# A nanobody on the helices and loops of dihydroneopterin aldolase

The surface in question belongs to 7,8-dihydroneopterin aldolase from Deinococcus. The binder, a nanobody, covers a patch of short helical stretches and loops, where small hydrophobic side chains lie beside acidic residues and exposed backbone. Every structure and binding effect described here is computed, and none has been measured.

Target sequence: MNSRVVLQGLEFFARHGVFAAETELGARFVVDAELHYPFADLNDDLSGAVNYAEAYALIAQLVTQERFDLIETLAARIARGLLAAHLPLQRVTVRVHKPAAPVAGIFRDIYAELTLDRETQSA

Starting nanobody: QVQLVEYGGGSVQAGGYLRLSCVASGSTFPPSAMGWYRQAPGKERELVASISLGGFTNYADSVKGRFTISRDNAKNTVYLQMNSLKPEDTAVYYCAAALSSGGGAIYWGQGTQVTVSS

The two are predicted to dock like this:
Amino acid sequence: MNSRVVLQGLEFFARHGVFAAETELGARFVVDAELHYPFADLNDDLSGAVNYAEAYALIAQLVTQERFDLIETLAARIARGLLAAHLPLQRVTVRVHKPAAPVAGIFRDIYAELTLDRETQSA
Amino acid sequence: QVQLVEYGGGSVQAGGYLRLSCVASGSTFPPSAMGWYRQAPGKERELVASISLGGFTNYADSVKGRFTISRDNAKNTVYLQMNSLKPEDTAVYYCAAALSSGGGAIYWGQGTQVTVSS
């Protein structure tokens, strides 16, 4: 079974990247996050669910209040943060989109994607 | 390396109560999430309750209304108040924590036995 809540199309303005134009002018970034956890025992009760408002707030904080050279790094930071913040999560997938990437070419989008499973091991 | 130590387990009669606590040592940050799992003989370990750093709580359906999780971030401690205990609550209870620095891995305590007799 593979159940998830998806936060899709979260838009932010930020200054991630290695080029001066990126750090000086900023750009629009889009984040998707898939929160994978079991739905079987929810019983229509908020206490059985992952709080996606808290998940949104964490993503917003990382995207807007930290700065990274690589969208791969931002994606990894978001994924690790979400797993650390929400014990019921078993897997998270994060996509960080950079539609205005400074690449000479015609394209709709460039993004980094990371899927991270929870490790259930050692103290 | 984080160490989790559980306190407060023991034996009690049905209808009674117990309060578990767990202290996370070896870290200067509060864990991003803390919680309690339990494992009865012949069963898989299950999440009983969890609490986020911001205080959002989750409970297994079997304990809703009877158990309350809370945390004290200044003391890196999580608590589980267990009321109206039933024999089916008998299990080893494990403290769990997830750290942002640990990539979301769950760190486990050694476990404390809770036994509820009819």

Numbering runs sequentially along each chain and follows no antibody scheme. Substitutions are always in the binder, and each variant is compared with the baseline, the best design so far.

## CDR2, from target L87 to the L46–N51 stretch

Does S50F affect how the binder binds the target?

Result: It seems to, as predicted binding weakens. The binder's small S50 rests against target L87. Phenylalanine might look like a good partner for leucine, but the variant has no reliable pose, perhaps because the ring has no room.

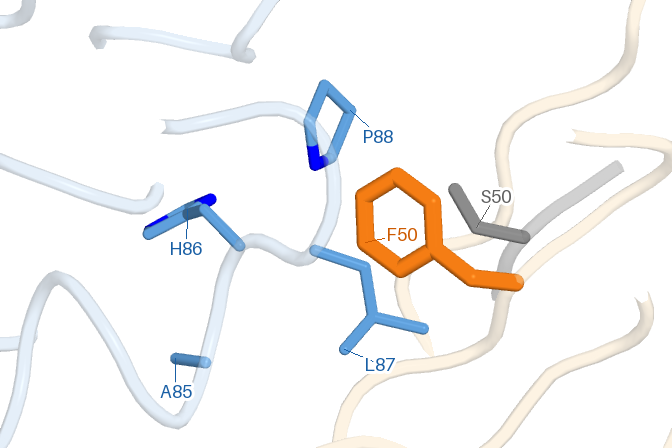
S50F near target L87 and P88, with the old side chain gray, the new one orange and target residues blue. Throughout, dashed lines are the polar contacts of just the one model drawn; the text follows the consensus of the predictions, so the two can differ.

Does N58Q make the association less stable?

Result: No, modelled stability is about the same. Binder N58 hydrogen-bonds to the backbone of target S47 and A49 and lies against S47 and P88. The longer glutamine gives up the S47 bond but keeps the rest, while binder W108 gains contact with target Q121. The baseline keeps N58.

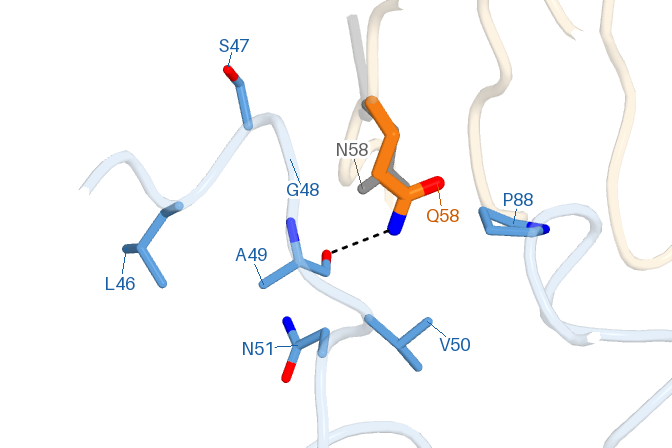
N58Q beside target S47, A49 and P88.

Does F56Y improve binding, or is it a liability?

Result: It improves predicted binding. Binder F56 sits against target L46 and N51. Tyrosine keeps the N51 contact and adds hydrogen bonds to the backbone of L46 and A49, so its hydroxyl probably satisfies exposed polar groups that phenylalanine cannot. Although the backbone bond between binder A33 and target A84 disappears, Y56 joins the baseline.

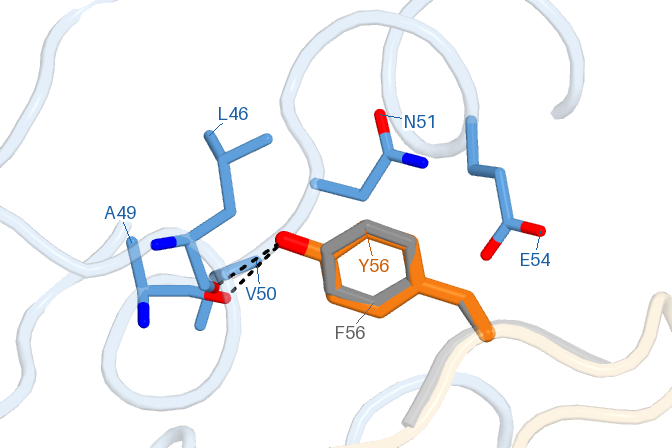
F56Y beside target L46, A49 and N51.

## CDR3, near target A84 and R118

Does the L99W variant lose affinity for the target?

Result: No, predicted affinity is preserved. Leucine and tryptophan both only graze target A84, so the larger ring finds little to do. Binder S32 picks up contact with target A85, but the baseline is unchanged.

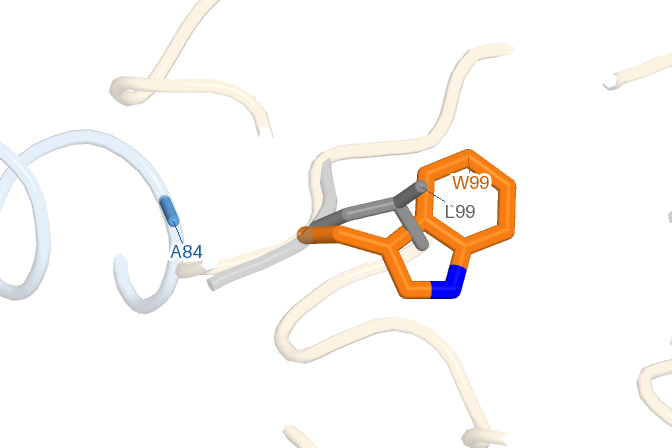
L99W near target A84.

What is the verdict on I106R: a help, a hindrance, or neither?

Result: A major hindrance, by prediction. Binder I106 nestles against target L87 and R118, and with arginine there is no dependable pose. A positive charge beside a leucine and another arginine is a likely mismatch.

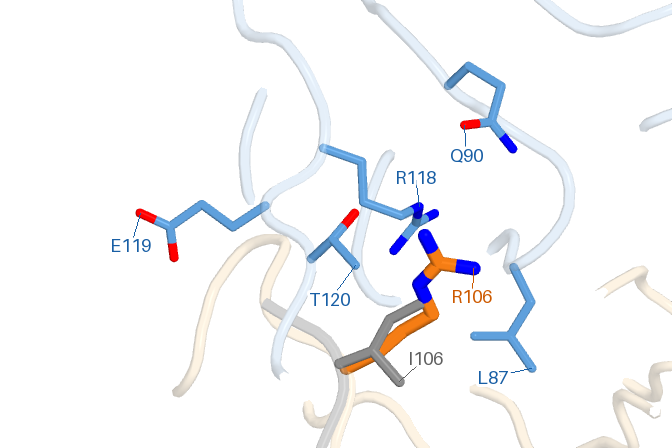
I106R near target L87, R118 and E119.

Does the G104L variant gain or lose affinity relative to the baseline?

Result: It loses a great deal of predicted affinity. Binder G104, in CDR3, brushes target R80, L83 and R118. Leucine instead meets L116 and E119, forming a backbone hydrogen bond with the latter. These new contacts do not explain the loss, though the loop may need glycine's small size or flexibility.

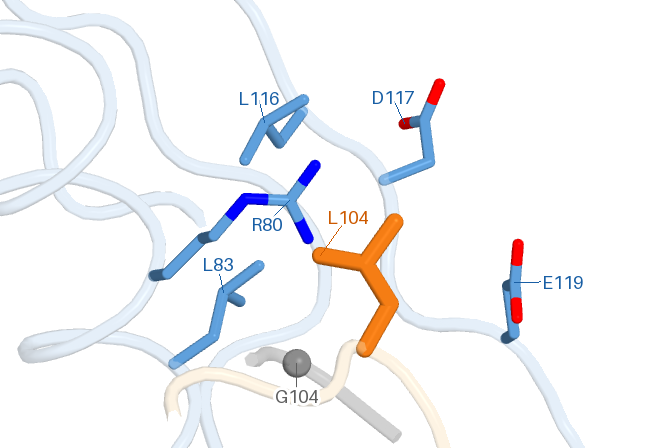
G104L among target R80, L83, L116 and E119.

## CDR2 opposite target E54

Does S52A affect binding?

Result: It seems to, with weaker binding predicted. Binder S52 hydrogen-bonds to target E54, whereas alanine merely skims target A85. Since the substitution removes only a hydroxyl, the lost bond to the carboxylate is the likely cost.

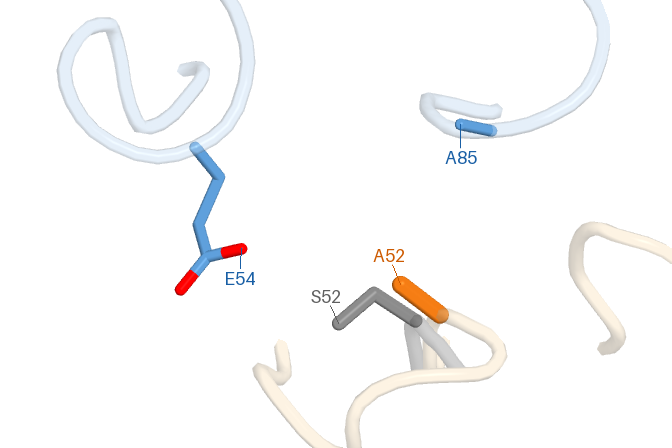
S52A near target E54 and A85.

Does S52V make the association less stable?

Result: Yes, the modelled association becomes much less stable. Valine cannot reproduce serine's bond to target E54, and no convincing pose emerges. Placing a larger nonpolar group beside the charge, with nothing to bond to it, may compound the loss.

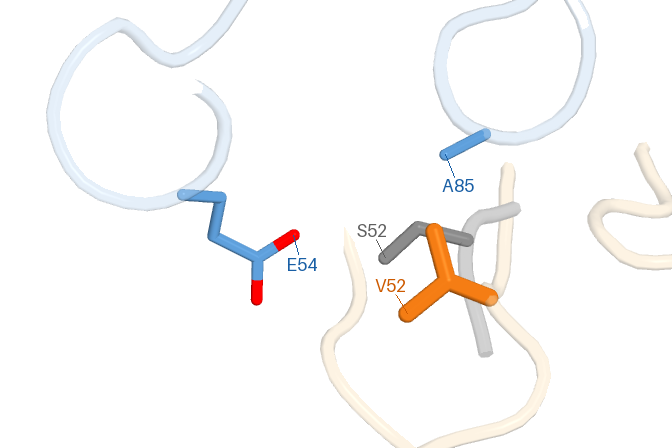
S52V near target E54 and A85.

Does G54H improve binding, or is it a liability?

Result: Neither, as it is predicted to be neutral. Binder G54 hardly reaches target E54, while histidine lies against it, and the backbone bond from binder A33 to target A84 returns. Extra contact does not guarantee a gain, and the baseline keeps glycine.

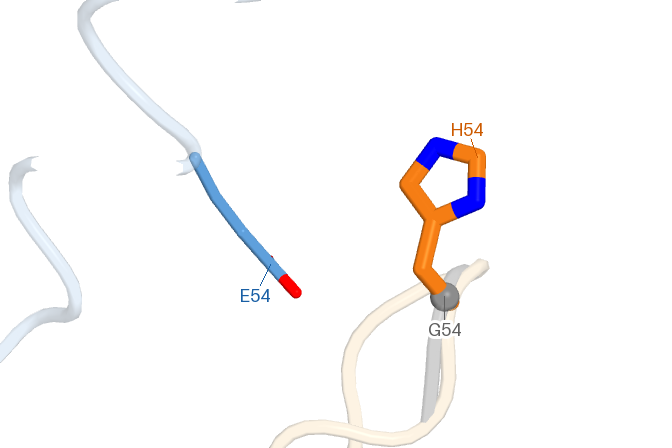
Binder substitution G54H beside target E54.

## CDR1 and the neighbouring loops

Does the A33P variant lose affinity for the target?

Result: Yes, predicted affinity falls sharply. Binder A33 fits against target A85 and L87, and the proline variant cannot be placed with confidence. Proline adds bulk, constrains the backbone and removes its NH, any of which could disturb such a close approach.

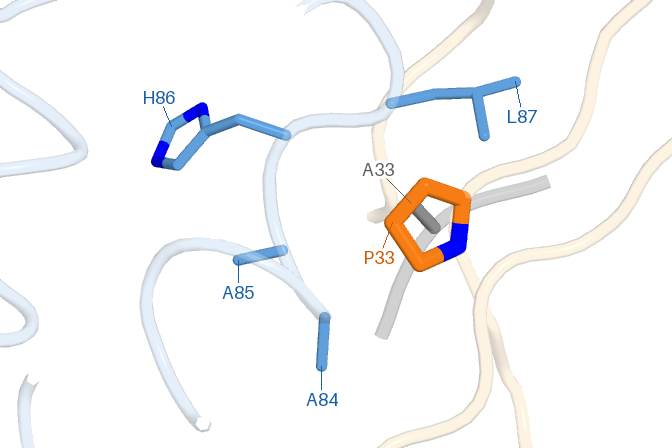
A33P beside target A84, A85 and L87.

Is G104F a help, a hindrance, or neither?

Result: A severe hindrance in the prediction. Glycine's light contact with target R80, L83 and R118 gives way to no trustworthy pose at all. Together with G104L, this suggests that the position tolerates large hydrophobic side chains poorly.

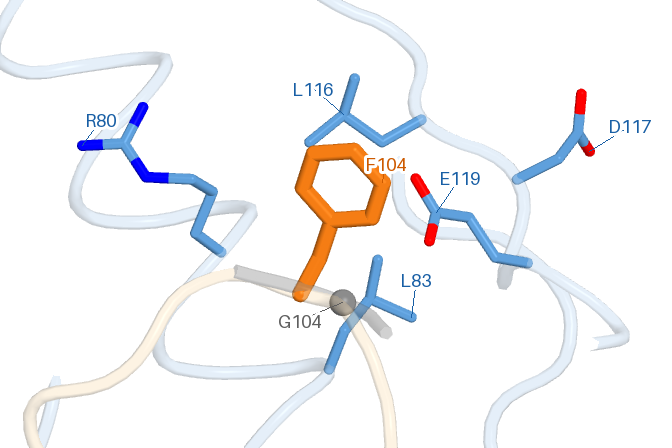
G104F near target R80, L83, L116 and E119.

Does the S32Y/N58I variant gain or lose affinity?

Result: It loses heavily in predicted affinity. Binder S32 touches target A84, and tyrosine extends that contact to target L58 and A85. At binder position 58, isoleucine lies against target G48, A49, V50 and P88 but forfeits asparagine's bonds to the S47 and A49 backbone. Those bonds are a plausible cost, although the two substitutions cannot be judged separately.

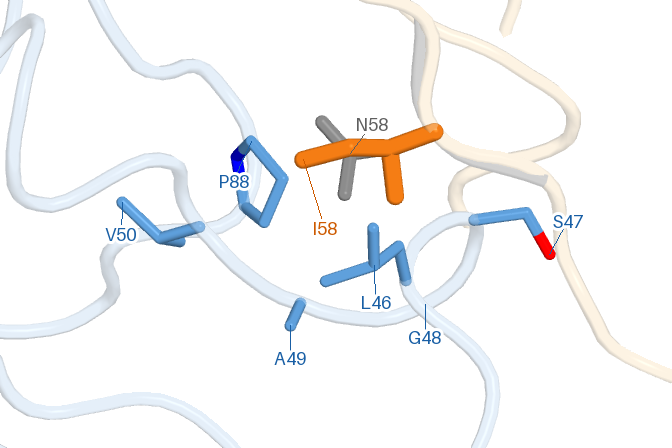
The N58I substitution beside target G48, A49, V50 and P88.

## CDR2 along the target backbone

Does Y56R/N58T affect binding?

Result: It seems to, and predicted binding weakens greatly. Arginine keeps tyrosine's bond to the target L46 backbone and its N51 contact, and reaches target E54, but loses the A49 bond. Threonine retains only asparagine's contact with target P88. Binder S52 also loses its bond to E54.

Elsewhere, binder K64, A105 and I106 gain contacts with target S47, Q121 and E119, respectively. These apparently cannot make up for the thinner hydrogen-bond network in CDR2, though neither substitution can be singled out.

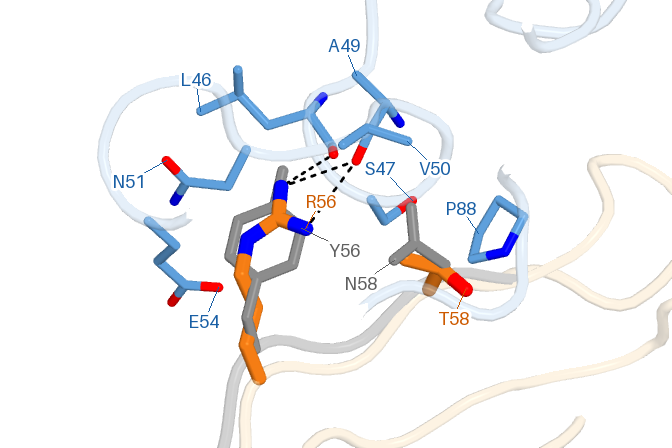
Y56R/N58T near target L46, A49, N51, E54 and P88.

## The binder's contacts around target L87

Does G35R/I106R make the association less stable?

Result: Yes, far less stable in the model. Binder G35 just reaches target L87, and I106 rests on L87 and R118. With both replaced by arginine, the pose is uncertain. I106R alone already has that effect, so this variant says little about G35R.

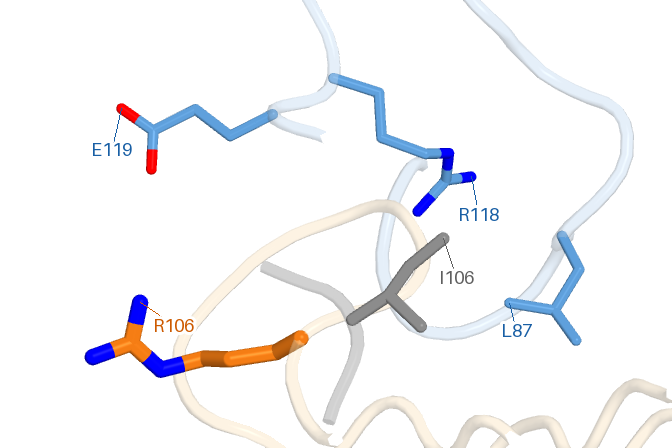
I106R near target L87, R118 and E119, with the variant laid onto the earlier design's pose.

Does A33Q/N58Y improve binding, or is it a liability?

Result: It is a serious predicted liability. Binder A33 contacts target A85 and L87, while N58 bonds to the target backbone at S47 and A49. Both replacements are larger, and the variant has no credible pose. Crowding at either site could be responsible.

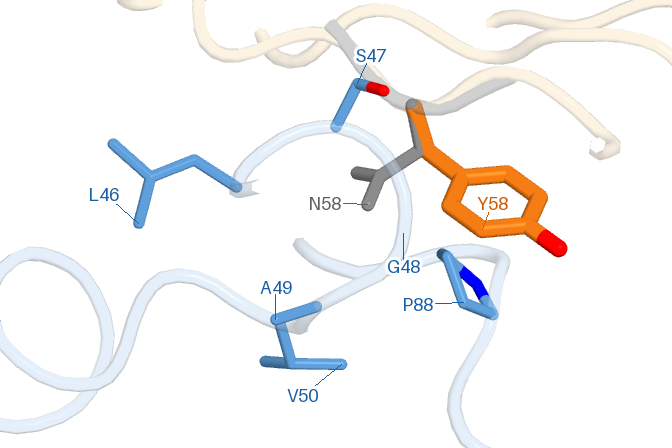
N58Y near target S47, A49 and P88, with the variant laid onto the earlier design's pose.

## CDR2, from target E54 to S47

Does the S52T variant lose affinity for the target?

Result: No, it gains predicted affinity. Threonine keeps serine's hydrogen bond to target E54 and also packs against that residue, while binder D61 loses its bond to target N43. Threonine and valine are similar in shape, so their opposite outcomes point to the hydroxyl as the key feature, with the methyl probably improving the fit. T52 enters the baseline.

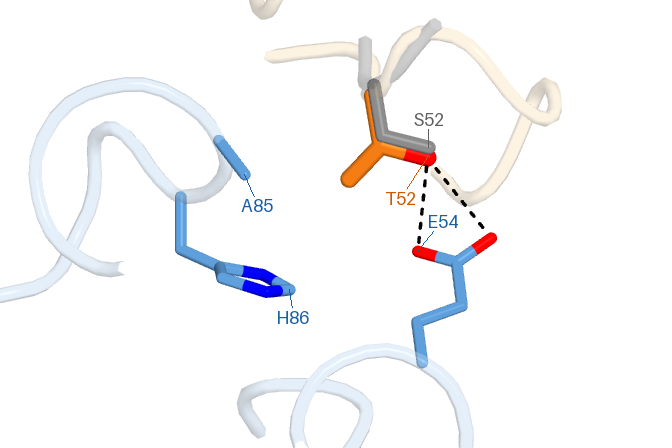
S52T beside target E54, A85 and H86.

Is the reversion Y56F a help, a hindrance, or neither?

Result: A hindrance to predicted binding. Phenylalanine touches target L46 and N51 but lacks tyrosine's bonds to the L46 and A49 backbone. The hydroxyl appears to matter with T52 present too, and Y56 stays.

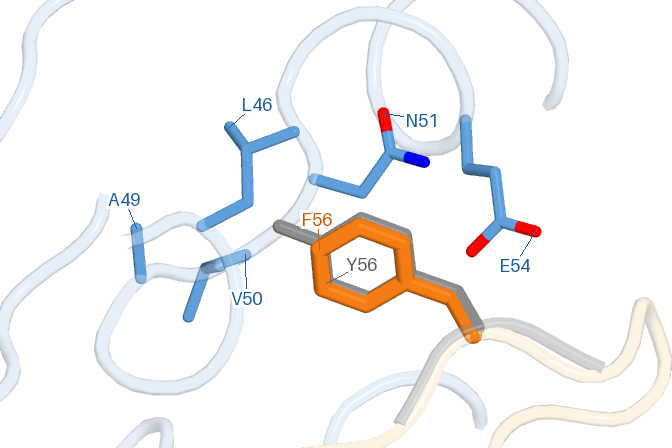
Y56F beside target L46, A49 and N51.

Does the T57P/L99W variant gain or lose affinity?

Result: It gains predicted affinity, and both substitutions are carried forward. Binder position 57 only grazes target S47 before and after, as position 99 does target A84. Nearby, binder Y59 now packs against S47, and binder S32 against target A85.

L99W was neutral on an earlier baseline, which hints that proline helps, perhaps by stiffening CDR2. However, T57P is never tested alone, so the credit belongs to the pair.

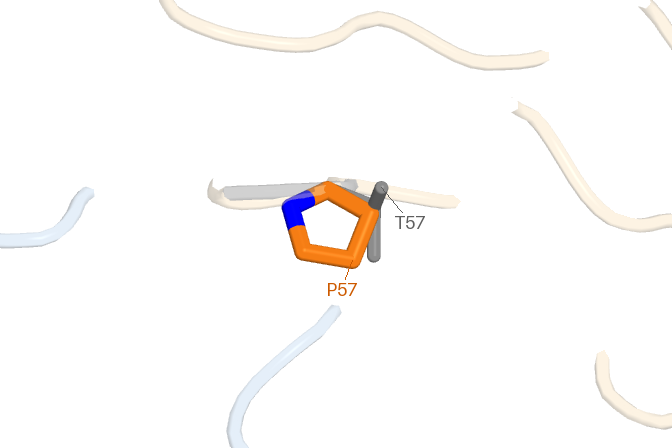
T57P, with no target residue close enough to be drawn.

## What this surface asks of a binder

The best design overall carries S52T/F56Y/T57P/L99W. It has a confidently modelled interface and is predicted to bind far better than the starting nanobody.

Final nanobody: QVQLVEYGGGSVQAGGYLRLSCVASGSTFPPSAMGWYRQAPGKERELVASITLGGYPNYADSVKGRFTISRDNAKNTVYLQMNSLKPEDTAVYYCAAAWSSGGGAIYWGQGTQVTVSS

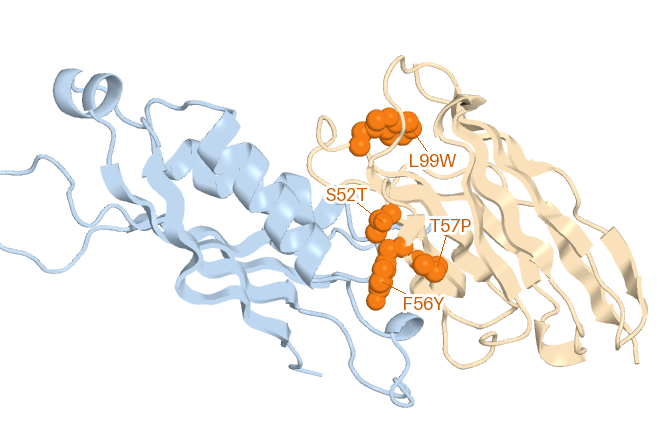
The final complex, with the target pale blue, the binder pale orange and side chains that differ from the start as orange spheres.

The predictions favor well-placed hydrogen bonds from CDR2. Binder position 52 needs a small hydroxyl side chain facing target E54, preferably threonine. Position 56 prefers tyrosine, which reaches the target backbone at L46 and A49. Position 58 suits an amide, either asparagine or glutamine, directed at the same stretch. P57 and W99 are favored together, although neither makes much direct contact.

Around target A84, A85 and L87, the predictions favor a close fit, with small residues at binder positions 33 and 50 and hydrophobic isoleucine at 106. Glycine remains the best choice tried at 104. They argue against proline at 33, phenylalanine at 50, large hydrophobic residues at 104, arginine at 106, and removing the hydroxyl at 52 or 56. On this surface, added bulk looks most useful when it leaves the existing hydrogen bonds intact.